# Fitting a nanobody to a hydrophobic sheet

How can a nanobody cover a surface of greasy strand side chains while satisfying the polar groups among them? That is the problem posed by this site on a metallo-beta-lactamase domain-containing protein from the Terrabacteria group.

Target sequence: MANELSGNVKPIAPGDRIEAAGIKIEAVPAYNTVESRLEAHPQRNRWVGYVLELGGRTYYHAGDTDHLPELERLRSEVAFVPIGGTFTMDADEAAGLVKKISPKVAVPMHYGFVVGSKTDAQRFKKAARPVEVAILTPTNAFKQ

Starting nanobody: EVQLVESGGGLVQAGGSLRLSCVASGIDISNNLLAWYRQPPGNERDWVATIIGSLTLYADSVKGRFTVSRDNAKNTLYLQMNSLEPEDTATYYCWDLNNNIWGQGTLVTVSS

Modelled complex:
């Protein structure tokens, strides 16, 4: 039944809530508002970040987004936020968002690790104080 | 056509290993929330693992034995299953949440 119905269901969009056997997922907006990068992630595309709840622990994965006012109400134990700067928030902007969310741990993401240096991640860590920051290497993933 | 196709299932003795693959066609699964589920014979579909970017999450029953990963260049999701137990016997499905598409499944049978 499920494989015969692929393509009949709409893609996930901001505001959608899904509970799938053991995991709860809320889709939240992810888009840019800063003029110089608006077209990298326009609001009209309805792209999403995710709030995941599993085993009493919550995770926010921002996707590609600027600091949106509606994101400031989110609460999570772990928050993954972009710090790349060119197409998303830079380190200082992302620090501003994580201070509003106040996670136990913030994880800077992105392929900015390859292009951006550990300098960008260290700048984010300094700017995000007192929020704890975990800087991941390219060869690992954050495990629960 | 848009589809996910699992492969790599089969019969394996307890303690053995298998690697499952889920190849996407007609969609790009980079940056999507992807998951593995399994359905034991006569039972409901259970969550196994989820991956988003660098975030991986696992059901307690598989932590430390299973590893989810993806290769964006090959548009493929993987599940490495080690230290398999008879209770891991199930049909394994991959899921792309963003497009809400399921694969057809691949059967894993773990014998004592």
């Amino acid at each position: 039944m499920a494989n015969e119905l692929s393509g009949n269901v709409k893609p996930i969009a901001p505001g959608d809530r899904i509970e799938a056997a053991g995991i709860k997922i809320e889709a939240v907006p992810a888009y840019n508002t800063v003029e110089s990068r608006l077209e990298a992630h326009p609001q009209r595309n309805r792209w999403v970040g995710y709030v995941l709840e599993l085993g009493g622990r919550t995770y926010y994965h921002a996707g590609d987004t600027d600091h949106l006012p509606e994101l400031e109400r989110l609460r999570s134990e772990v928050a993954f936020v972009p710090i790349g700067g060119t197409f998303t928030m830079d380190a200082d902007e992302a620090a501003g968002l994580v201070k509003k969310i106040s996670p136990k741990v913030a994880v800077p993401m992105h392929y900015g690790f390859v292009v951006g240096s550990k300098t960008d991640a260290q700048r984010f860590k300094k700017a995000a104080r007192p929020v704890e920051v975990a800087i991941l290497t390219p060869t690992n993933a954050f495990k629960q | 056509e848009v589809q996910l196709v699992e492969s790599g299932g089969g019969l394996v003795q307890a303690g053995g290993s298998l690697r499952l693959s889920c190849v996407a066609s007609g969609i790009d699964i980079s940056n999507n929330l992807l998951a593995w589920y399994r359905q034991p014979p006569g039972n409901e579909r259970d969550w196994v693992a989820t991956i988003i970017g660098s975030l991986t999450l696992y059901a307690d029953s598989v932590k430390g034995r299973f590893t989810v990963s993806r290769d964006n260049a090959k548009n493929t999701l993987y599940l490495q299953m080690n230290s398999l137990e008879p209770e891991d016997t199930a049909t394994y499905y991959c899921w792309d949440l963003n497009n809400n598409i399921w694969g057809q499944g691949t059967l894993v049978t773990v014998s004592s």

Every structure, gain, loss and tie here is computed rather than measured. Numbering runs sequentially along each chain, not by an antibody scheme. All mutations are in the binder, and each trial is built on and compared with the running best.

## Trial 1

What follows from N32->R in CDR1 and S54->P in CDR2? N32 grazes target Y50, and S54 grazes target F80 and L136.

Result: The pair is predicted to weaken binding greatly. No reliable pose emerges, so contacts cannot show which mutation is responsible.

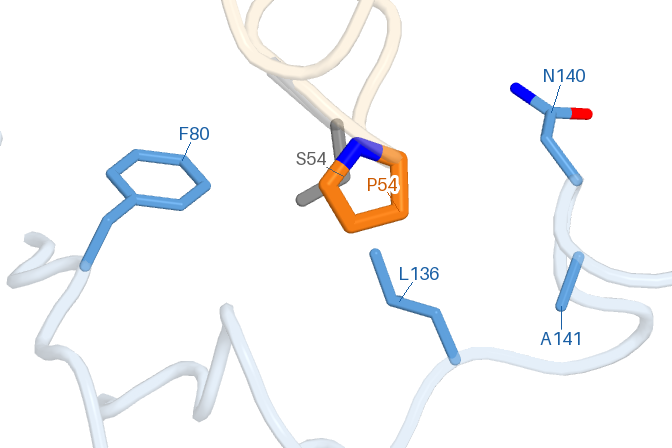
S54->P near target F80 and L136, with the old side chain gray, the new one orange and target residues blue. Only one of the repeated predictions is pictured each time, with dashes for its possible hydrogen bonds; the description keeps to bonds found in a majority of the models.

## Trial 2

What about N32->H with L97->I in CDR3? N32 skims target Y50, while L97 rests against target I12, I18 and I25.

Result: This design is predicted to bind more tightly and becomes the running best. H32 has no steady partner and I97 keeps only target I25, but binder L33 gains target L52, and framework Y37 hydrogen-bonds to the target's A21 backbone. The benefit may be indirect.

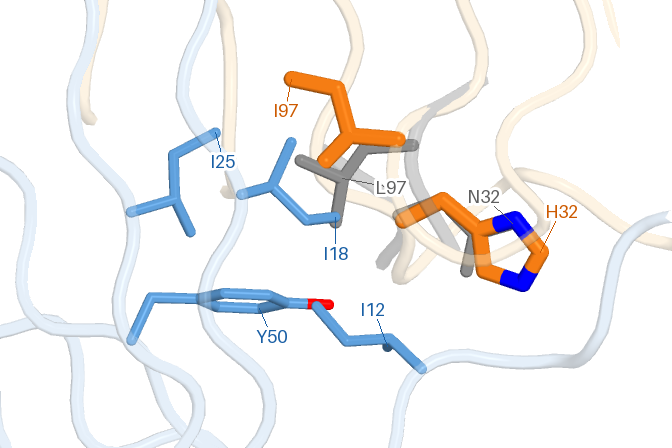
L97->I and N32->H with target I12, I18, I25 and Y50.

## Trial 3

How do the CDR2 mutations G53->R and Y58->F fare? G53 brushes target H61, and Y58 has a backbone hydrogen bond to target Q144.

Result: They are predicted to be harmful. F58 keeps that bond and R53 forms a salt bridge with target D64, but binder L33, L55 and L57 each lose some packing. The charge pair probably fails to repay that loss.

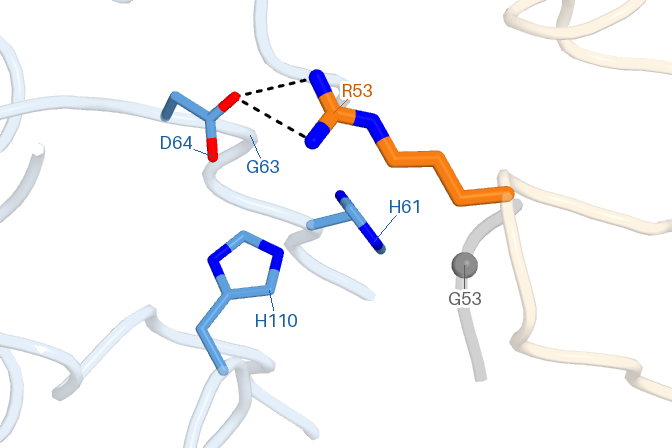
G53->R near target H61 and D64.

## Trial 4

What do S54->A and I101->K do? S54 lightly touches target F80, L136 and F142, while I101 in CDR3 leans on target V9.

Result: The variant is predicted to bind more weakly. A54 makes only marginal contact and K101 lets go of target V9, plausibly because a charged side chain suits valine poorly.

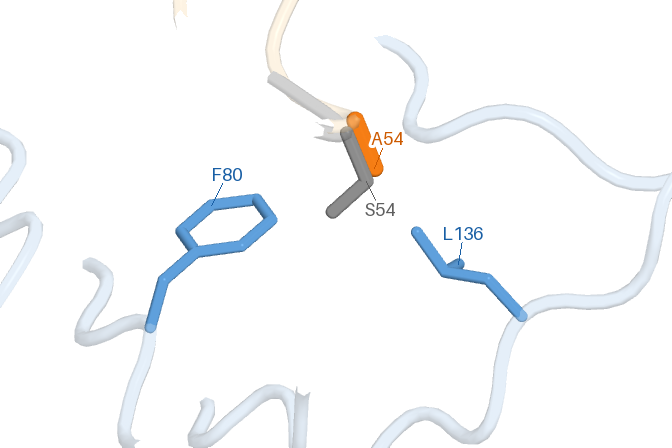
S54->A beside target F80 and L136.

## Trial 5

What happens with T50->A and L55->Y in CDR2? T50 just reaches target I23, and L55 nestles among target Y59, F80 and F142.

Result: These mutations are predicted to be very harmful, leaving no dependable pose. Tyrosine may be too bulky for the leucine's niche, although neither change is tested alone.

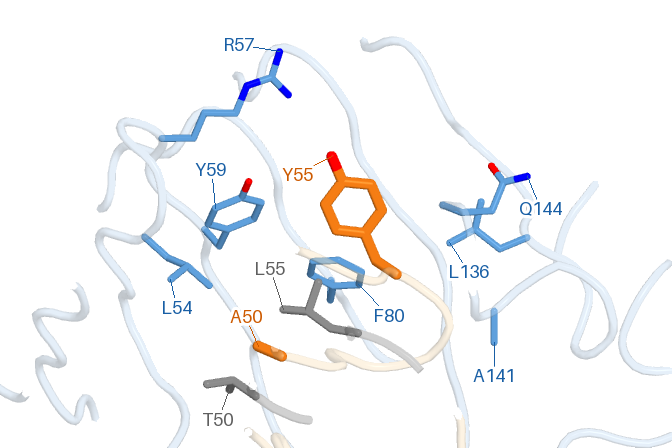
L55->Y and T50->A with target L54, Y59 and F80.

## Trial 6

How does the interface respond to L33->A and I52->P? L33 in CDR1 covers target I25, Y50 and L52, while I52 in CDR2 meets target Y50 and H61.

Result: Binding is predicted to weaken sharply, and the binder cannot be placed with confidence. Alanine may leave a cavity, proline may distort the loop, or both.

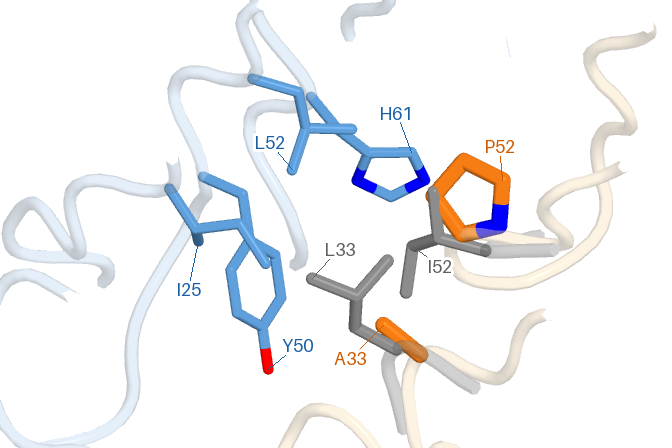
I52->P and L33->A with target I25, Y50, L52 and H61.

## Trial 7

What if G53->A accompanies S54->P? G53 only brushes target H61, as S54 does target F80, L136 and F142.

Result: The pair is predicted to be helpful and joins the running best. A53 makes a backbone hydrogen bond to target H61. P54 sits against target F80 and L136 and bonds backbone to backbone with F142, so its ring may both fill space and steady the loop. This casts suspicion on R32 in trial 1, though proline could instead depend on its neighbour.

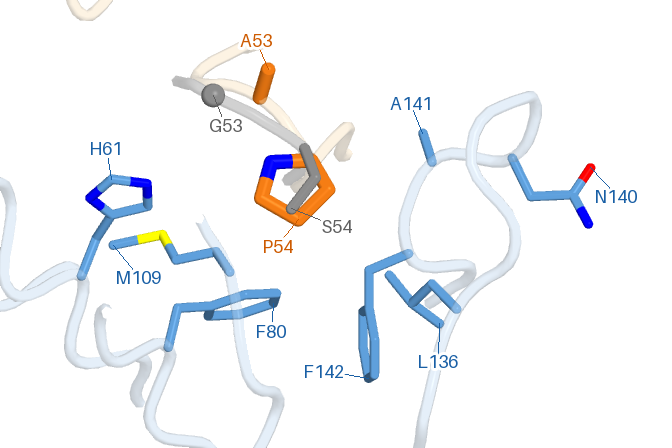
S54->P and G53->A with target H61, F80, L136 and F142.

## Trial 8

What comes of I52->S, T56->S and I101->W? I52 contacts target Y50 and H61, T56 in CDR2 skims target A141, F142 and Q144, and I101 meets target V9.

Result: The set is predicted to be harmless but no real gain, so the running best stands. S52 hydrogen-bonds to target H61, S56 stays peripheral, and W101 reaches target N3 and V9. New contacts may offset lost packing.

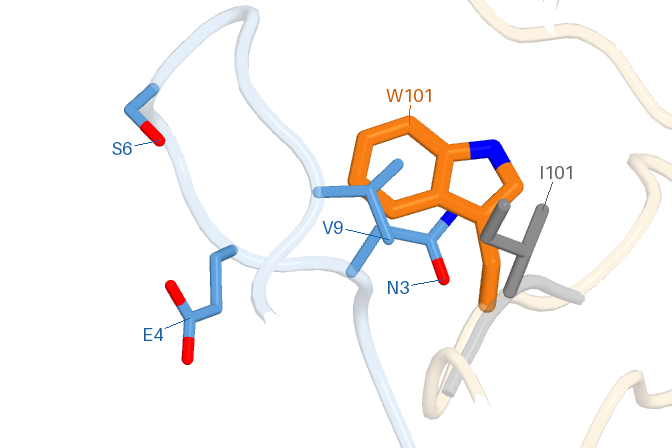
I101->W near target N3 and V9.

## Trial 9

Where do D28->N, A53->H and I97->F lead? D28 in CDR1 has no steady partner, A53 has its backbone bond to target H61, and I97 touches target I25.

Result: Together they are predicted to strengthen binding, and all enter the running best. N28 and H53 behave like their predecessors, while F97 spreads across target I12, I18, I25, A27 and Y50. Its broad ring is the likeliest contributor, though its effect is not isolated.

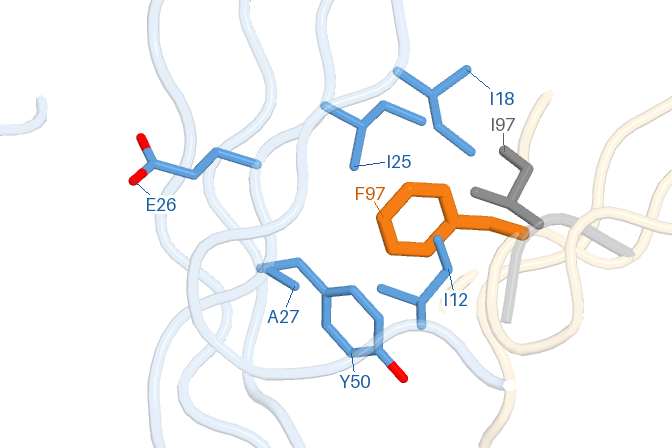
I97->F among target I12, I18, I25, A27 and Y50.

## Trial 10

What is the effect of H53->G and F97->I? H53 holds the backbone bond to target H61, and F97 spans the hydrophobic patch around target I25.

Result: The design is predicted to bind far more weakly. The pose shifts, G53 loses the bond, and I97 reaches only target I25. Both losses may matter.

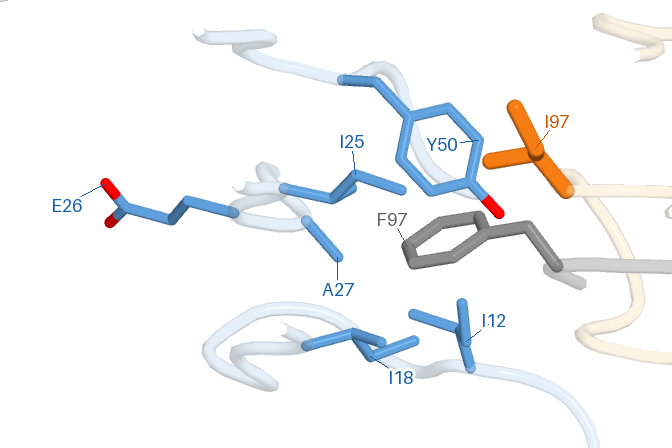
F97->I with target I12, I18, I25 and Y50.

## Trial 11

How do I52->L, F97->P and N98->K perform? I52 meets target Y50 and H61, and F97 covers its patch. N98 in CDR3 hydrogen-bonds to target Y50 and the I12 backbone.

Result: Much weaker binding is predicted. In a shifted pose, L52 keeps the same partners, P97 retains only target I25, and K98 keeps the backbone bond but loses target Y50. The damage probably lies in CDR3.

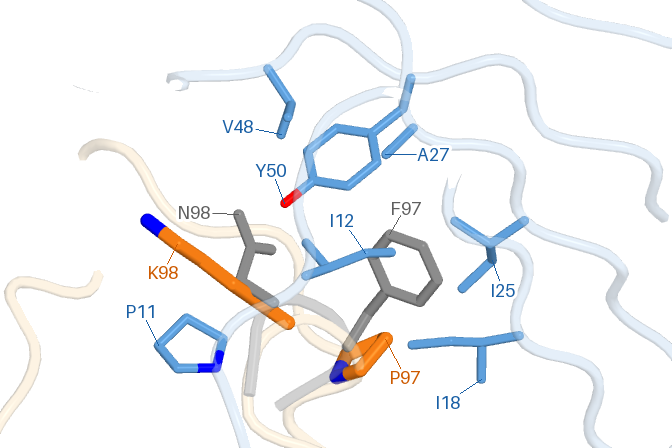
F97->P and N98->K with target I12, I25 and Y50.

## Trial 12

What do P54->I and N98->D bring? P54 lies against target F80, M109 and L136, while N98 bonds to target I12 and Y50.

Result: The pair is predicted to be severely harmful. D98 preserves those bonds, but I54 misses target M109, and binder H53 loses its bond to target H61. A looser CDR2 or a partly buried charge could explain so large a drop.

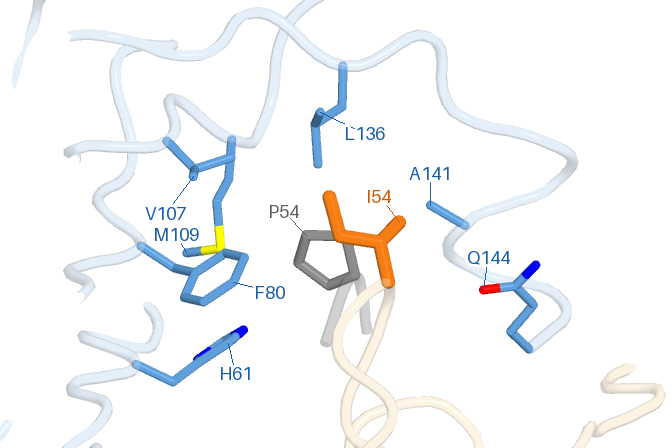
P54->I near target H61, F80, M109 and L136.

## Trial 13

And P54->Y with I101->M? P54 rests on target F80, M109 and L136, and I101 on target V9.

Result: They are predicted to weaken binding. M101 keeps target V9, but Y54 merely grazes target H110 and F113, and binder H53 again loses its backbone bond. Tyrosine seems not to fit where proline sits.

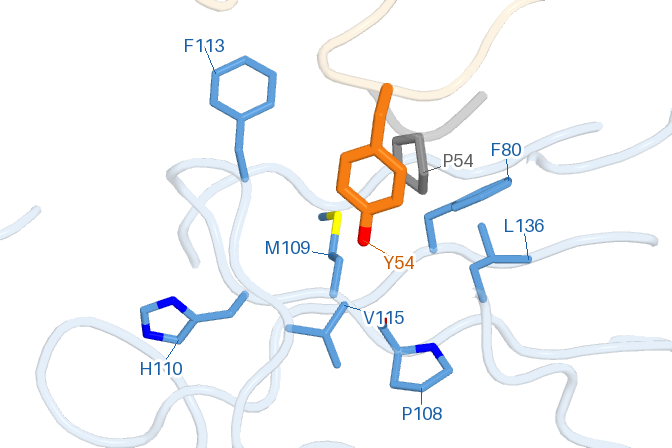
P54->Y with target F80, M109, H110 and F113.

## Trial 14

What changes with L57->M, W95->M and N98->F? L57 in CDR2 contacts target L54 and Y59, W95 in CDR3 covers target I18 and I25, and N98 bonds to target I12 and Y50.

Result: This variant is predicted to bind more weakly. M57 keeps its partners and adds target Q144, but M95 makes no lasting contact. F98 loses the bond to target Y50, and binder F97 trades target I12, A27 and Y50 for A20 and I23. Disturbed CDR3 packing is the likely cost.

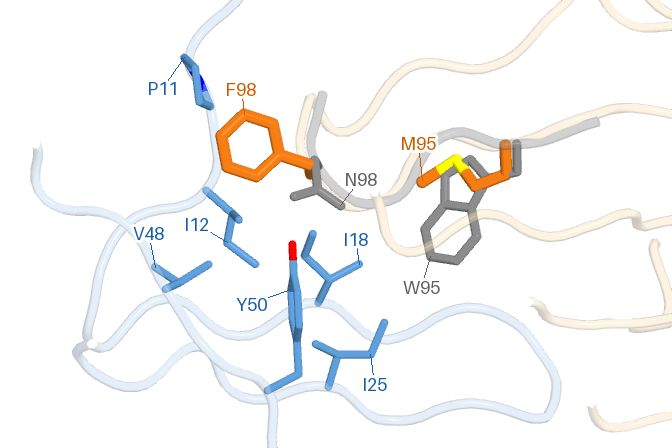
N98->F and W95->M with target I12, I18, I25 and Y50.

## Trial 15

What if H32->N and F97->L restore the starting residues there? H32 grazes target Y50, and F97 covers target I12, I18, I25, A27 and Y50.

Result: The reversal is predicted to weaken binding greatly. N32 has no steady partner, L97 keeps only target I25, and binder N100 loses target I18. Leucine apparently cannot match the ring's reach.

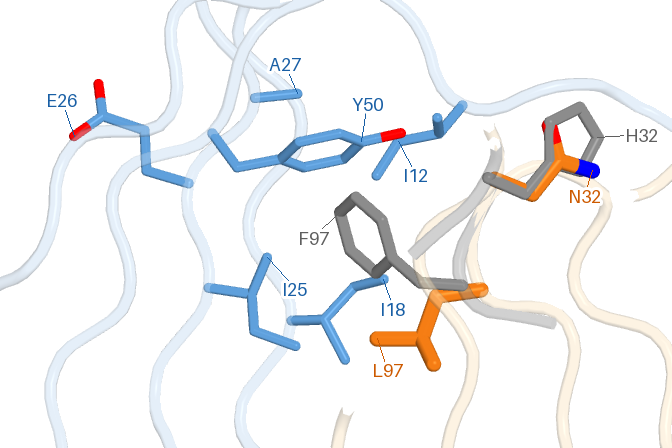
F97->L and H32->N with target I12, I18, I25 and Y50.

## What this target wants

The overall best is the trial 9 design, predicted to bind far more tightly than the start, with a confidently modelled interface. It carries D28->N, N32->H, G53->H, S54->P and L97->F.

Final sequence: EVQLVESGGGLVQAGGSLRLSCVASGINISNHLLAWYRQPPGNERDWVATIIHPLTLYADSVKGRFTVSRDNAKNTLYLQMNSLEPEDTATYYCWDFNNNIWGQGTLVTVSS

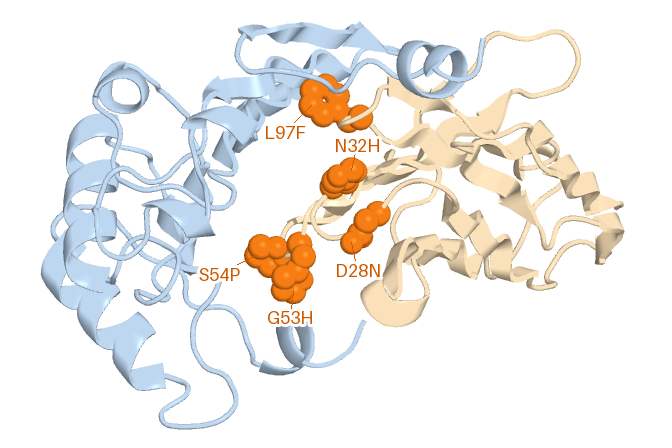
The final complex, with the target pale blue, the binder pale orange and side chains that differ from the start as orange spheres.

The predictions favor closely fitted hydrophobic side chains backed by hydrogen bonds, though grouped mutations make each preference an inference. In CDR3, they favor aromatic F97 and W95 over target I18 and I25, beside a neutral N98 that bonds to target I12 and Y50. Binder position 101 keeps its contact with target V9 through several nonpolar side chains.

In CDR2, they favor a compact, rigid P54 against target F80, M109 and L136, with a backbone bond from position 53 to target H61. Binder L33, I52, L55 and L57 supply the surrounding aliphatic packing, supported by framework Y37 and W47.

The predictions disfavor designs that shrink binder residues 33, 95 or 97, enlarge P54 or L55, or add charge at 32, 53, 98 or 101. Even a new salt bridge may not repay lost packing.